The starting design is a nanobody that sits against a strand, a helix and the adjoining loop of a DUF1508 domain-containing protein from Burkholderiales, mainly through CDR3.

Target: MIVRFNIDPFEDGQFEYRVTHEGEDLFADAGLSGIEECIAAATDGLGRDAVAAEVAYKGIVSGTYALASLALVSAQIAEHALQTTTAIEEVSHTRDADS

Starting nanobody: QVQLQESGGGLVQAGGSLRLSCAASGGTSDLRAMAWFRQAPGKAREFAAGISLIAGKTDYEDSVKGRFTISRDNAKNTMYLQMNSLKPEDTAVYYCAAKRRGIQYLEDLEDSADYWGKGTQVTVSS

Modelled complex:
Amino acid sequence: MIVRFNIDPFEDGQFEYRVTHEGEDLFADAGLSGIEECIAAATDGLGRDAVAAEVAYKGIVSGTYALASLALVSAQIAEHALQTTTAIEEVSHTRDADS
Amino acid sequence: QVQLQESGGGLVQAGGSLRLSCAASGGTSDLRAMAWFRQAPGKAREFAAGISLIAGKTDYEDSVKGRFTISRDNAKNTMYLQMNSLKPEDTAVYYCAAKRRGIQYLEDLEDSADYWGKGTQVTVSS
């Protein structure tokens, strides 16, 4: 199966994640120090059926990655997630007040 | 740093009930999953029941479904296993396990749990 990592800001500069499949919550965690830590922790909790994850930060999808990539290049995936969301939010700011 | 202590085991007649407790102490605020495993004489340890502490989702091994109920006391960092309609084949040492991070399948705590209790004996006589 392909799961989604839903990563969001949490209290005081911390982060949370929910791992979902077809809208069903599989597992979650909170109080993580960064997006990369969320990716690492979510990857560690995956069962055998998972082959890839779609990464979403603040509801914005930045890519879909095989398990090997999630493990090997988690820092690059985290940076891309942040940059993608930032870019979309900048466009949204110029079109409406939702930011 | 986290310590798990089981209690509530004992000898009971078939058809009877027991309530197991697993008290967690130490740095317990970051626990995310807990489960009961059991080991019958001469058999491998196997999953019985588990609970996600984030969403409260529960899972049960098929042979205990409808007879066992796992729950948690929010205030006391204690997990319970209510065991009803006990059978002689439920005779085992019951172990509590816990994990600091979320996990997709609670039965996978067998290989990935951070903490284990010492176990409590449950004996069901015919």
């Amino acid at each position: 199966m392909i799961v989604r990592f839903n990563i969001d800001p949490f209290e005081d500069g911390q982060f949370e994640y929910r791992v979902t499949h077809e809208g069903e919550d599989l597992f979650a965690d909170a109080g993580l120090s960064g997006i990369e830590e969320c990716i690492a922790a979510a990857t560690d909790g995956l069962g055998r059926d998972a082959v890839a994850a779609e990464v979403a930060y603040k509801g914005i999808v930045s890519g879909t990655y095989a398990l090997a990539s999630l493990a090997l290049v988690s820092a690059q995936i985290a940076e891309h997630a942040l940059q993608t969301t930032t870019a979309i939010e900048e466009v949204s700011h110029t079109r409406d007040a939702d930011s | 740093q986290v310590q798990l202590q089981e209690s509530g085991g004992g000898l009971v007649q078939a058809g009877g009930s027991l309530r197991l407790s697993c008290a967690a102490s130490g740095g317990t605020s970051d626990l995310r999953a807990m489960a009961w495993f059991r080991q019958a004489p001469g058999k491998a340890r196997e999953f019985a029941a588990g609970i996600s502490l984030i969403a409260g989702k529960t899972d049960y091994e098929d042979s205990v479904k409808g007879r066992f109920t796992i729950s948690r006391d929010n205030a006391k960092n204690t997990m319970y296993l209510q065991m009803n309609s006990l059978k002689p084949e439920d005779t085992a040492v019951y172990y509590c396990a816990a994990k600091r991070r979320g996990i997709q399948y609670l039965e996978d705590l067998e290989d990935s749990a951070d903490y284990w209790g010492k176990g409590t004996q449950v004996t069901v006589s015919s």

Numbering is sequential along each chain, not an antibody scheme. The structures are modeled, so every binding effect is a prediction, not a measurement.

In CDR1, Arg32 forms a salt bridge with target Asp29 and a hydrogen bond to the backbone of target Ala30. In CDR3, Lys99 pairs with target Asp44, and Arg101 with target Asp29 and Glu37. Binder Gln104 rests on target Leu26 and Phe27 and hydrogen-bonds to the backbone at Gly45 and Gly47. Binder Tyr105 lies against target Gly47 and Asp49, hydrogen-bonding to the latter.

Each variant makes replacements in the parent, the best binder up to that point.

## Gly102→Phe, Tyr105→Phe, Asp108→Asn

Gly102 skims the target around Phe27, Tyr105 hydrogen-bonds to target Asp49, and Asp108 grazes target Gly47. Carrying these replacements, the binder is predicted to attach far less firmly. No reliable pose emerges. Crowding at 102 or the missing hydroxyl at 105 could be responsible, but the effects cannot be separated.

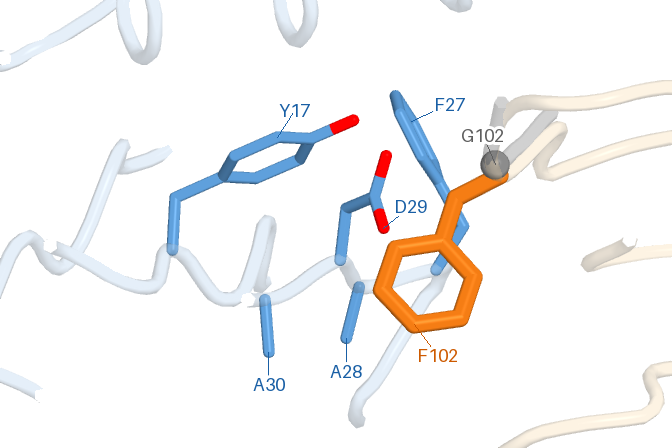
Gly102→Phe on the parent's pose near target Phe27 and Asp29, with the old side chain gray, the new one orange and target residues blue. Here and below, any dashes link polar atoms that lie close in one sampled model; the text follows the consensus of the predictions, so the two can differ.

## Tyr105→Gly

This removes the ring that covers target Gly47 and Asp49. The model suggests that affinity falls sharply, and the binder has no clear placement. The tyrosine probably anchors this end of the interface, although glycine may also loosen CDR3.

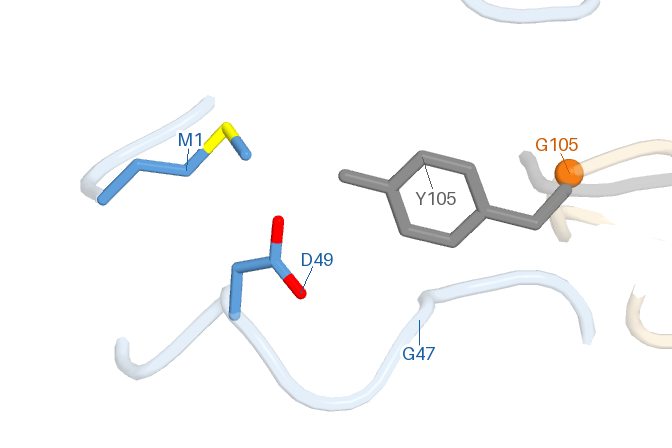
Tyr105→Gly on the parent's pose, beside target Gly47 and Asp49.

## Ile103→Gln

Ile103 only brushes target Phe27 and Gly45. If it becomes glutamine, the binder is expected to bind much worse. The pose turns uncertain, which such light contacts hardly explain; a branched, nonpolar residue may help shape the loop.

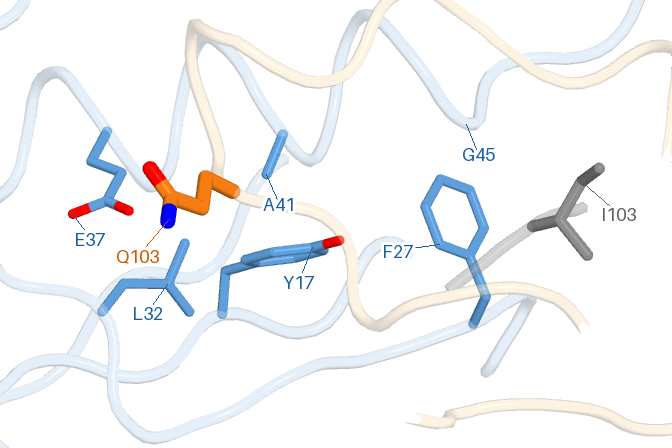
Ile103→Gln on the parent's pose, near target Phe27 and Gly45.

## Leu53→Ile, Ile54→Val, Lys99→Arg

In CDR2, Leu53 makes no lasting contact and Ile54 grazes target Ala28, while Lys99 in CDR3 pairs with target Asp44. With these replacements, the binder is predicted to attach more firmly, and this becomes the parent. Neither Ile53 nor Val54 touches the target consistently, and Arg99 keeps the salt bridge. Its guanidinium may engage the carboxylate better, but no single replacement can take the credit.

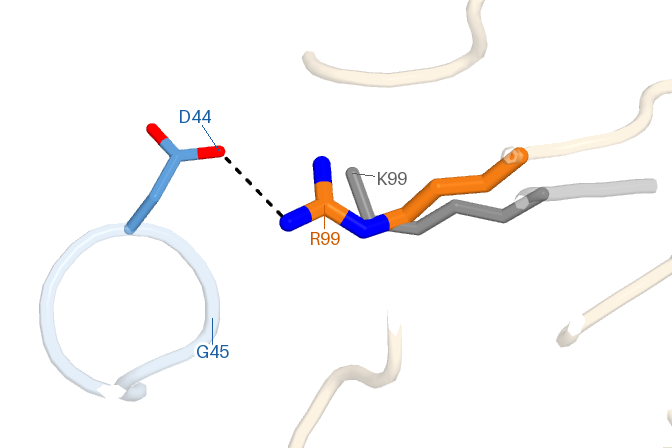
Lys99→Arg beside target Asp44 and Gly45.

## Arg101→Thr

Arg101 bridges to target Asp29 and Glu37. The model suggests that threonine leaves affinity about where it was, so the parent stays. Thr101 merely brushes target Asp44. The lost salt bridges apparently add little, perhaps because they barely repay the cost of shedding water.

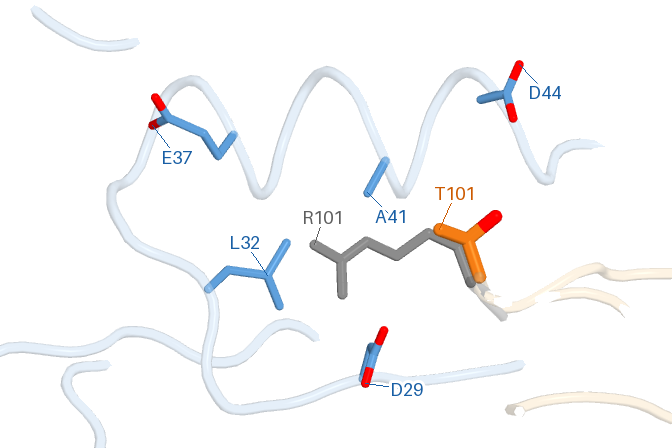
Arg101→Thr among target Asp29, Glu37 and Asp44.

## Tyr105→Trp

Tyr105 supplies both packing and a hydrogen bond at the target's Gly47–Asp49 loop. If it becomes tryptophan, the binder is expected to bind worse. The indole only skims those residues and loses the hydrogen bond, suggesting that tyrosine's shape and hydroxyl matter beyond aromatic character.

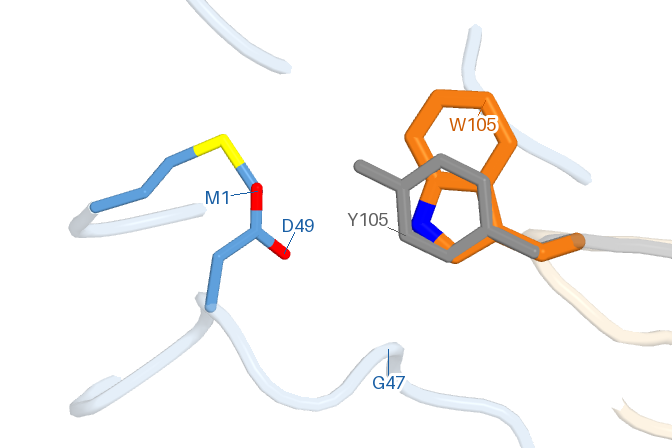
Tyr105→Trp beside target Gly47 and Asp49.

## Arg100→Lys, Ile103→Phe, Tyr105→Gln

Arg100 grazes target Asp29, Ile103 brushes target Phe27 and Gly45, and Tyr105 holds target Asp49. Carrying this set, the binder is predicted to attach much less firmly. It finds no convincing pose. Both 103 and 105 have proved sensitive alone, so either could account for this.

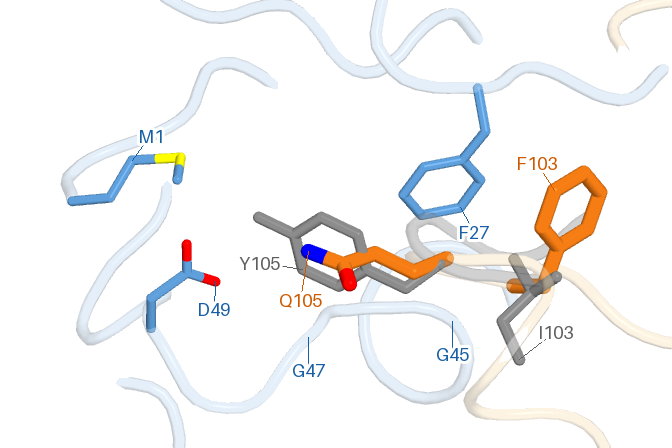
Ile103→Phe and Tyr105→Gln on the parent's pose, near target Phe27, Gly45 and Asp49.

## Arg32→Lys

Arg32 lies against target Asp29 and pairs with its charge. The model suggests that lysine leaves affinity essentially unchanged, and the parent is kept. Lys32 preserves both interactions, and binder Arg101 now also rests on that aspartate. Either long, positive side chain seems to serve.

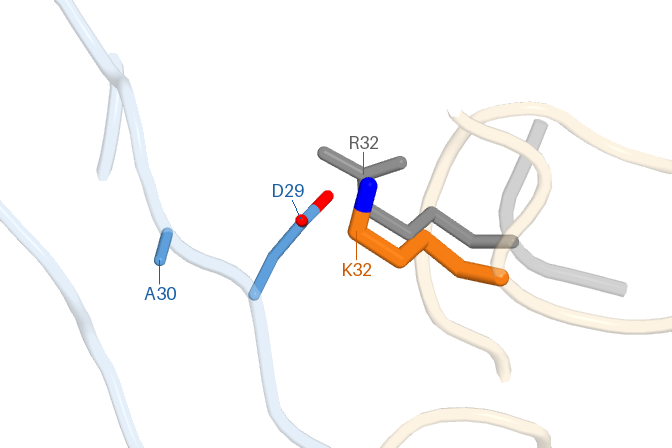
Arg32→Lys beside target Asp29 and Ala30.

## Arg32→Phe, Arg99→Tyr, Gly102→Leu

The arginines pair with target Asp29 and Asp44 respectively, and Gly102 skims the target strand. If all are replaced, the binder is expected to bind far worse. No dependable pose remains. Removing positive charge opposite an acidic surface is a plausible cause, as is bulk at 102.

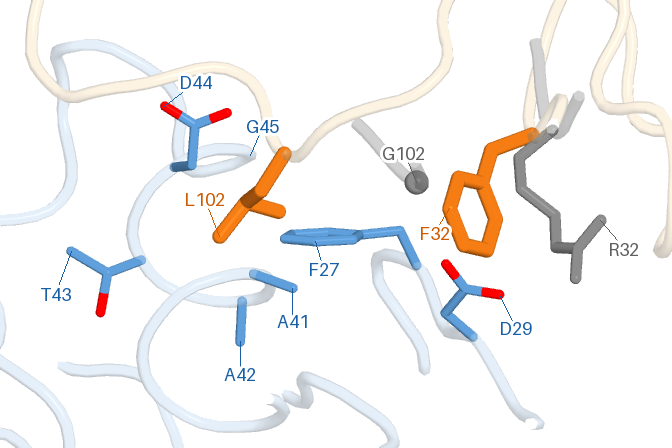
Gly102→Leu and Arg32→Phe on the parent's pose, near target Phe27, Asp29 and Gly45.

## Arg32→Ile

Here only the CDR1 partner of target Asp29 changes. Carrying isoleucine, the binder is predicted to attach far less firmly, with no well-defined pose. Unlike lysine, it offers no countercharge, and its branched hydrocarbon probably sits badly beside the carboxylate.

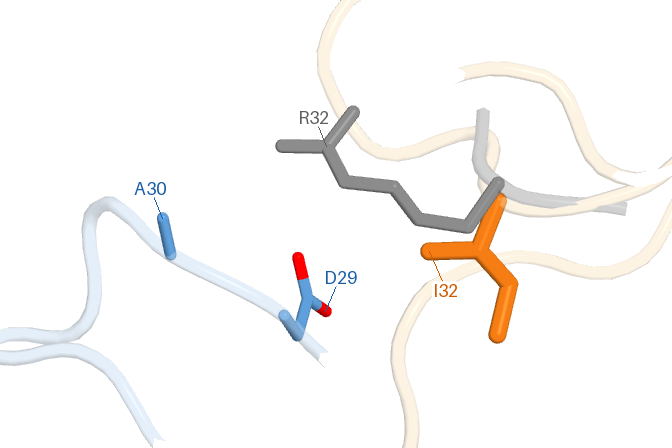
Arg32→Ile on the parent's pose, beside target Asp29 and Ala30.

## Arg101→Pro

This replaces the side chain reaching target Asp29 and Glu37. The model suggests that affinity drops steeply, and the binder cannot be placed reliably. Since threonine gives up the same charge without penalty, the likelier cause is proline's restricted backbone or its missing amide hydrogen.

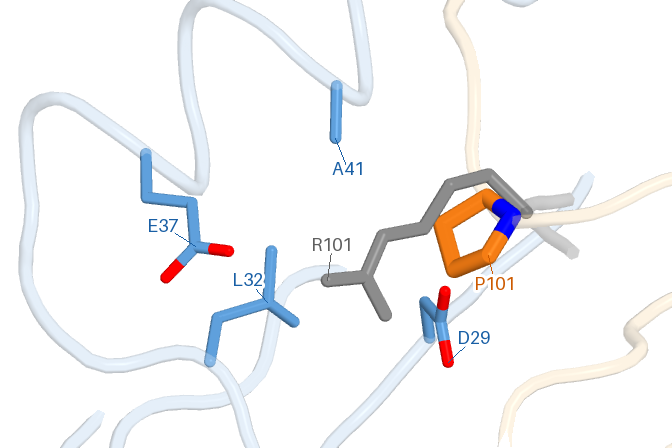
Arg101→Pro on the parent's pose, near target Asp29 and Glu37.

## Arg101→His, Gly102→Ser, Gln104→Asn

Arg101 pairs with target Asp29 and Glu37, and Gly102 skims the target strand. Gln104 rests on target Leu26, Phe27 and Leu46 and bonds to the nearby backbone. If these replacements are made, the binder is expected to bind much worse. The pose is unresolved. Asparagine may be too short for glutamine's contacts, though the other changes could contribute.

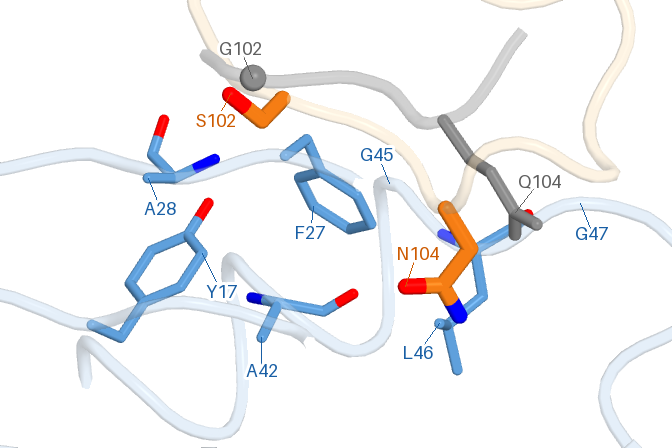
Gln104→Asn and Gly102→Ser on the parent's pose, near target Phe27, Gly45 and Gly47.

## Gly102→Pro

Gly102 lies close to target Tyr17, Phe27, Ala28, Asp29 and Gly45 without pressing on any. Carrying proline, the binder is predicted to attach far more firmly, and this becomes the parent. Pro102 packs against target Phe27 and Asp29, and binder Arg101 gains a salt bridge to target Asp44. The compact ring probably fills a shallow space while stiffening CDR3 in a suitable shape.

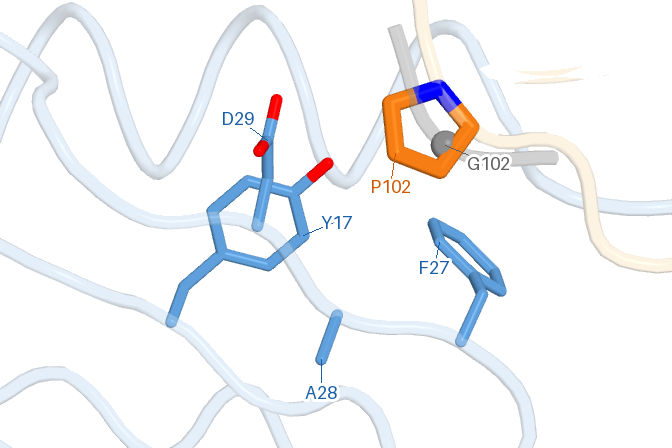
Gly102→Pro beside target Tyr17, Phe27, Ala28 and Asp29.

## Arg99→Tyr, Pro102→Ala, Ile103→Val

Arg99 holds both the carboxylate and backbone of target Asp44, Pro102 rests on target Phe27 and Asp29, and Ile103 now meets target Gly45. The model suggests that this combination leaves affinity far lower. No credible pose is found. Charge, rigidity and packing are all reduced together, so the cause is ambiguous.

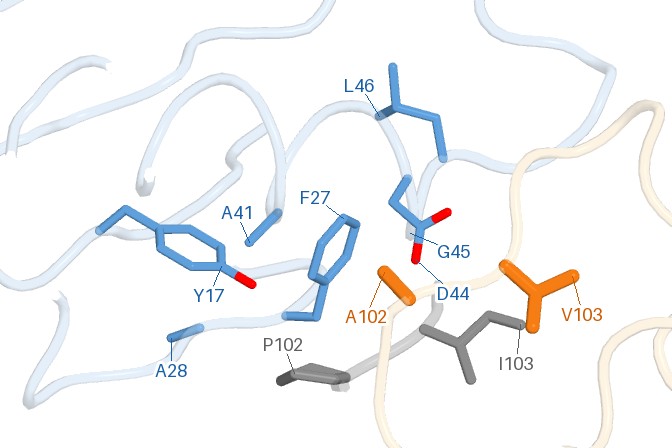
Pro102→Ala and Ile103→Val on the parent's pose, near target Phe27 and Gly45.

## Ile103→Asn, Gln104→Ser, Asp108→Tyr

Ile103 rests on target Gly45, Gln104 spans target Phe27 and the backbone at Gly45 and Gly47, and Asp108 grazes that last glycine. If these are replaced, the binder is expected to bind far worse. It adopts a different pose: Asn103 hydrogen-bonds to target Arg48 and the backbone of Asp49, Ser104 only brushes target Gly47 and Asp49, and Tyr108 has no lasting contact. The new bonds apparently cannot make up for the original fit.

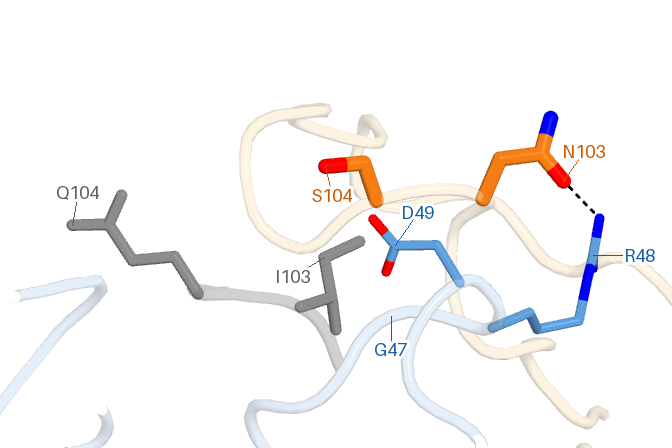
Gln104→Ser and Ile103→Asn near target Gly47, Arg48 and Asp49, with the parent laid onto the new pose.

## Arg32→Tyr, Arg99→Leu, Tyr105→Arg

These residues hold target Asp29, Asp44 and Asp49, respectively. Carrying the replacements, the binder is predicted to attach much less firmly and has no settled pose. Arginine at 105 might in principle pair with the target's Asp49, but it does not rescue a variant stripped of so many anchors.

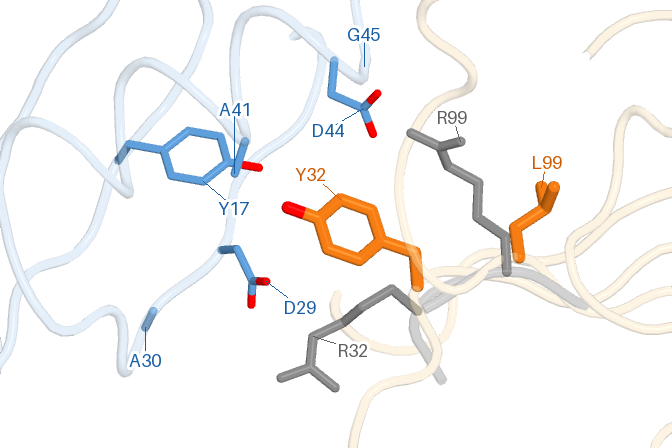
Arg32→Tyr and Arg99→Leu on the parent's pose, near target Asp29 and Asp44.

## Arg32→Gly

Arg32 still pairs with target Asp29. The model suggests that glycine leaves affinity lower than before. Gly32 loses contact, although binder Val54 now meets target Ala28 and Gln104 packs against target Gly47. The penalty is milder than with isoleucine, perhaps because glycine puts no hydrocarbon beside the charge, or because Pro102 now steadies the interface.

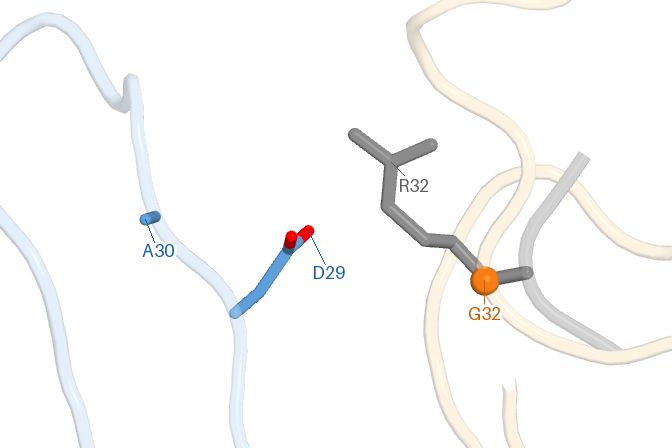
Arg32→Gly beside target Asp29 and Ala30.

## Ala55→Leu

Ala55, in CDR2, has no consistent contact with the target. If it becomes leucine, the binder is expected to bind better, and this becomes the parent. Leu55 reaches target Asp25, Phe27 and Ala28. Binder Val54 also packs against target Ala28 and binder Lys57 pairs with target Glu24, while Ile103 eases off target Gly45. The longer nonpolar side chain seems to recruit CDR2 onto the strand.

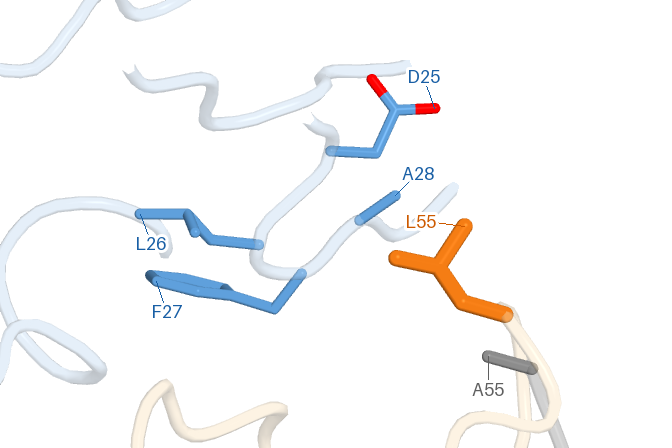
Ala55→Leu against target Asp25, Leu26, Phe27 and Ala28.

## Arg99→Tyr

Arg99 forms a salt bridge with target Asp44. Carrying tyrosine there, the binder is predicted to attach far less firmly, and no trustworthy pose survives. A neutral ring presumably cannot stand in for the ion pair. This replacement alone might explain the earlier variants containing it, though their parents differed.

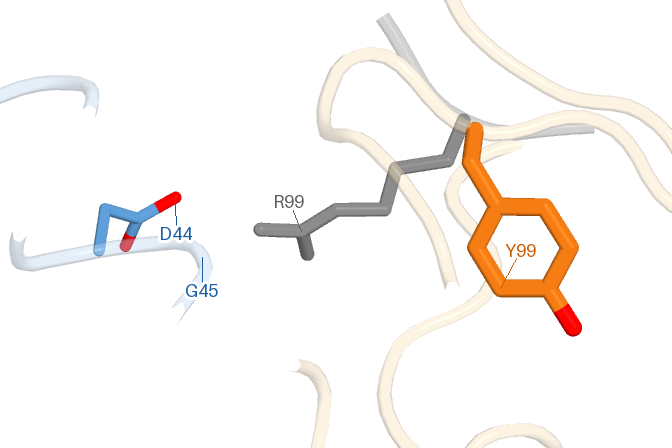
Arg99→Tyr on the parent's pose, near target Asp44 and Gly45.

## What the target wants

The best design carries Leu53→Ile, Ile54→Val, Ala55→Leu, Lys99→Arg and Gly102→Pro. Its modeled interface is well defined, and it is predicted to bind far better than the start.

Final nanobody: QVQLQESGGGLVQAGGSLRLSCAASGGTSDLRAMAWFRQAPGKAREFAAGISIVLGKTDYEDSVKGRFTISRDNAKNTMYLQMNSLKPEDTAVYYCAARRRPIQYLEDLEDSADYWGKGTQVTVSS

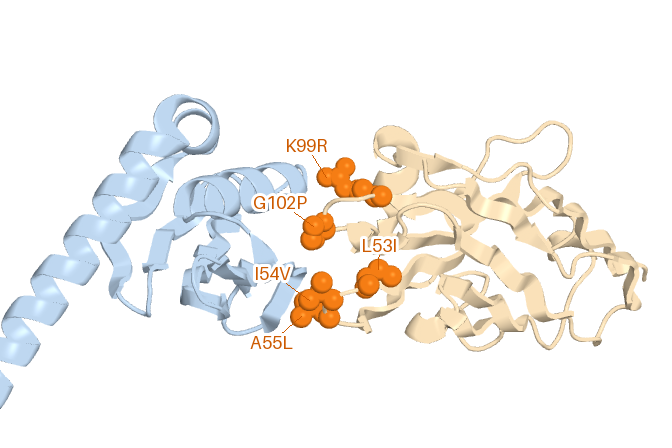
The final complex, with the target pale blue, the binder pale orange and the side chains that differ from the start as orange spheres.

The predictions favor positive side chains opposite the target's aspartates: arginine or lysine at binder position 32 for Asp29, and arginine at 99 for Asp44. The charge at 101 looks dispensable, at least before Pro102 is introduced.

Around target Phe27, they favor fitted nonpolar packing, from proline at 102 and leucine at 55, with binder Val54 and Lys57 extending contact along the strand. They also favor keeping binder Ile103, Tyr105 for the target's Gly47–Asp49 loop, and Gln104 for its packing and backbone hydrogen bonds, although Gln104 is never tested alone.

The predictions argue against neutral residues at 32 or 99, proline at 101, polar residues at 103, and either shrinking or enlarging Tyr105.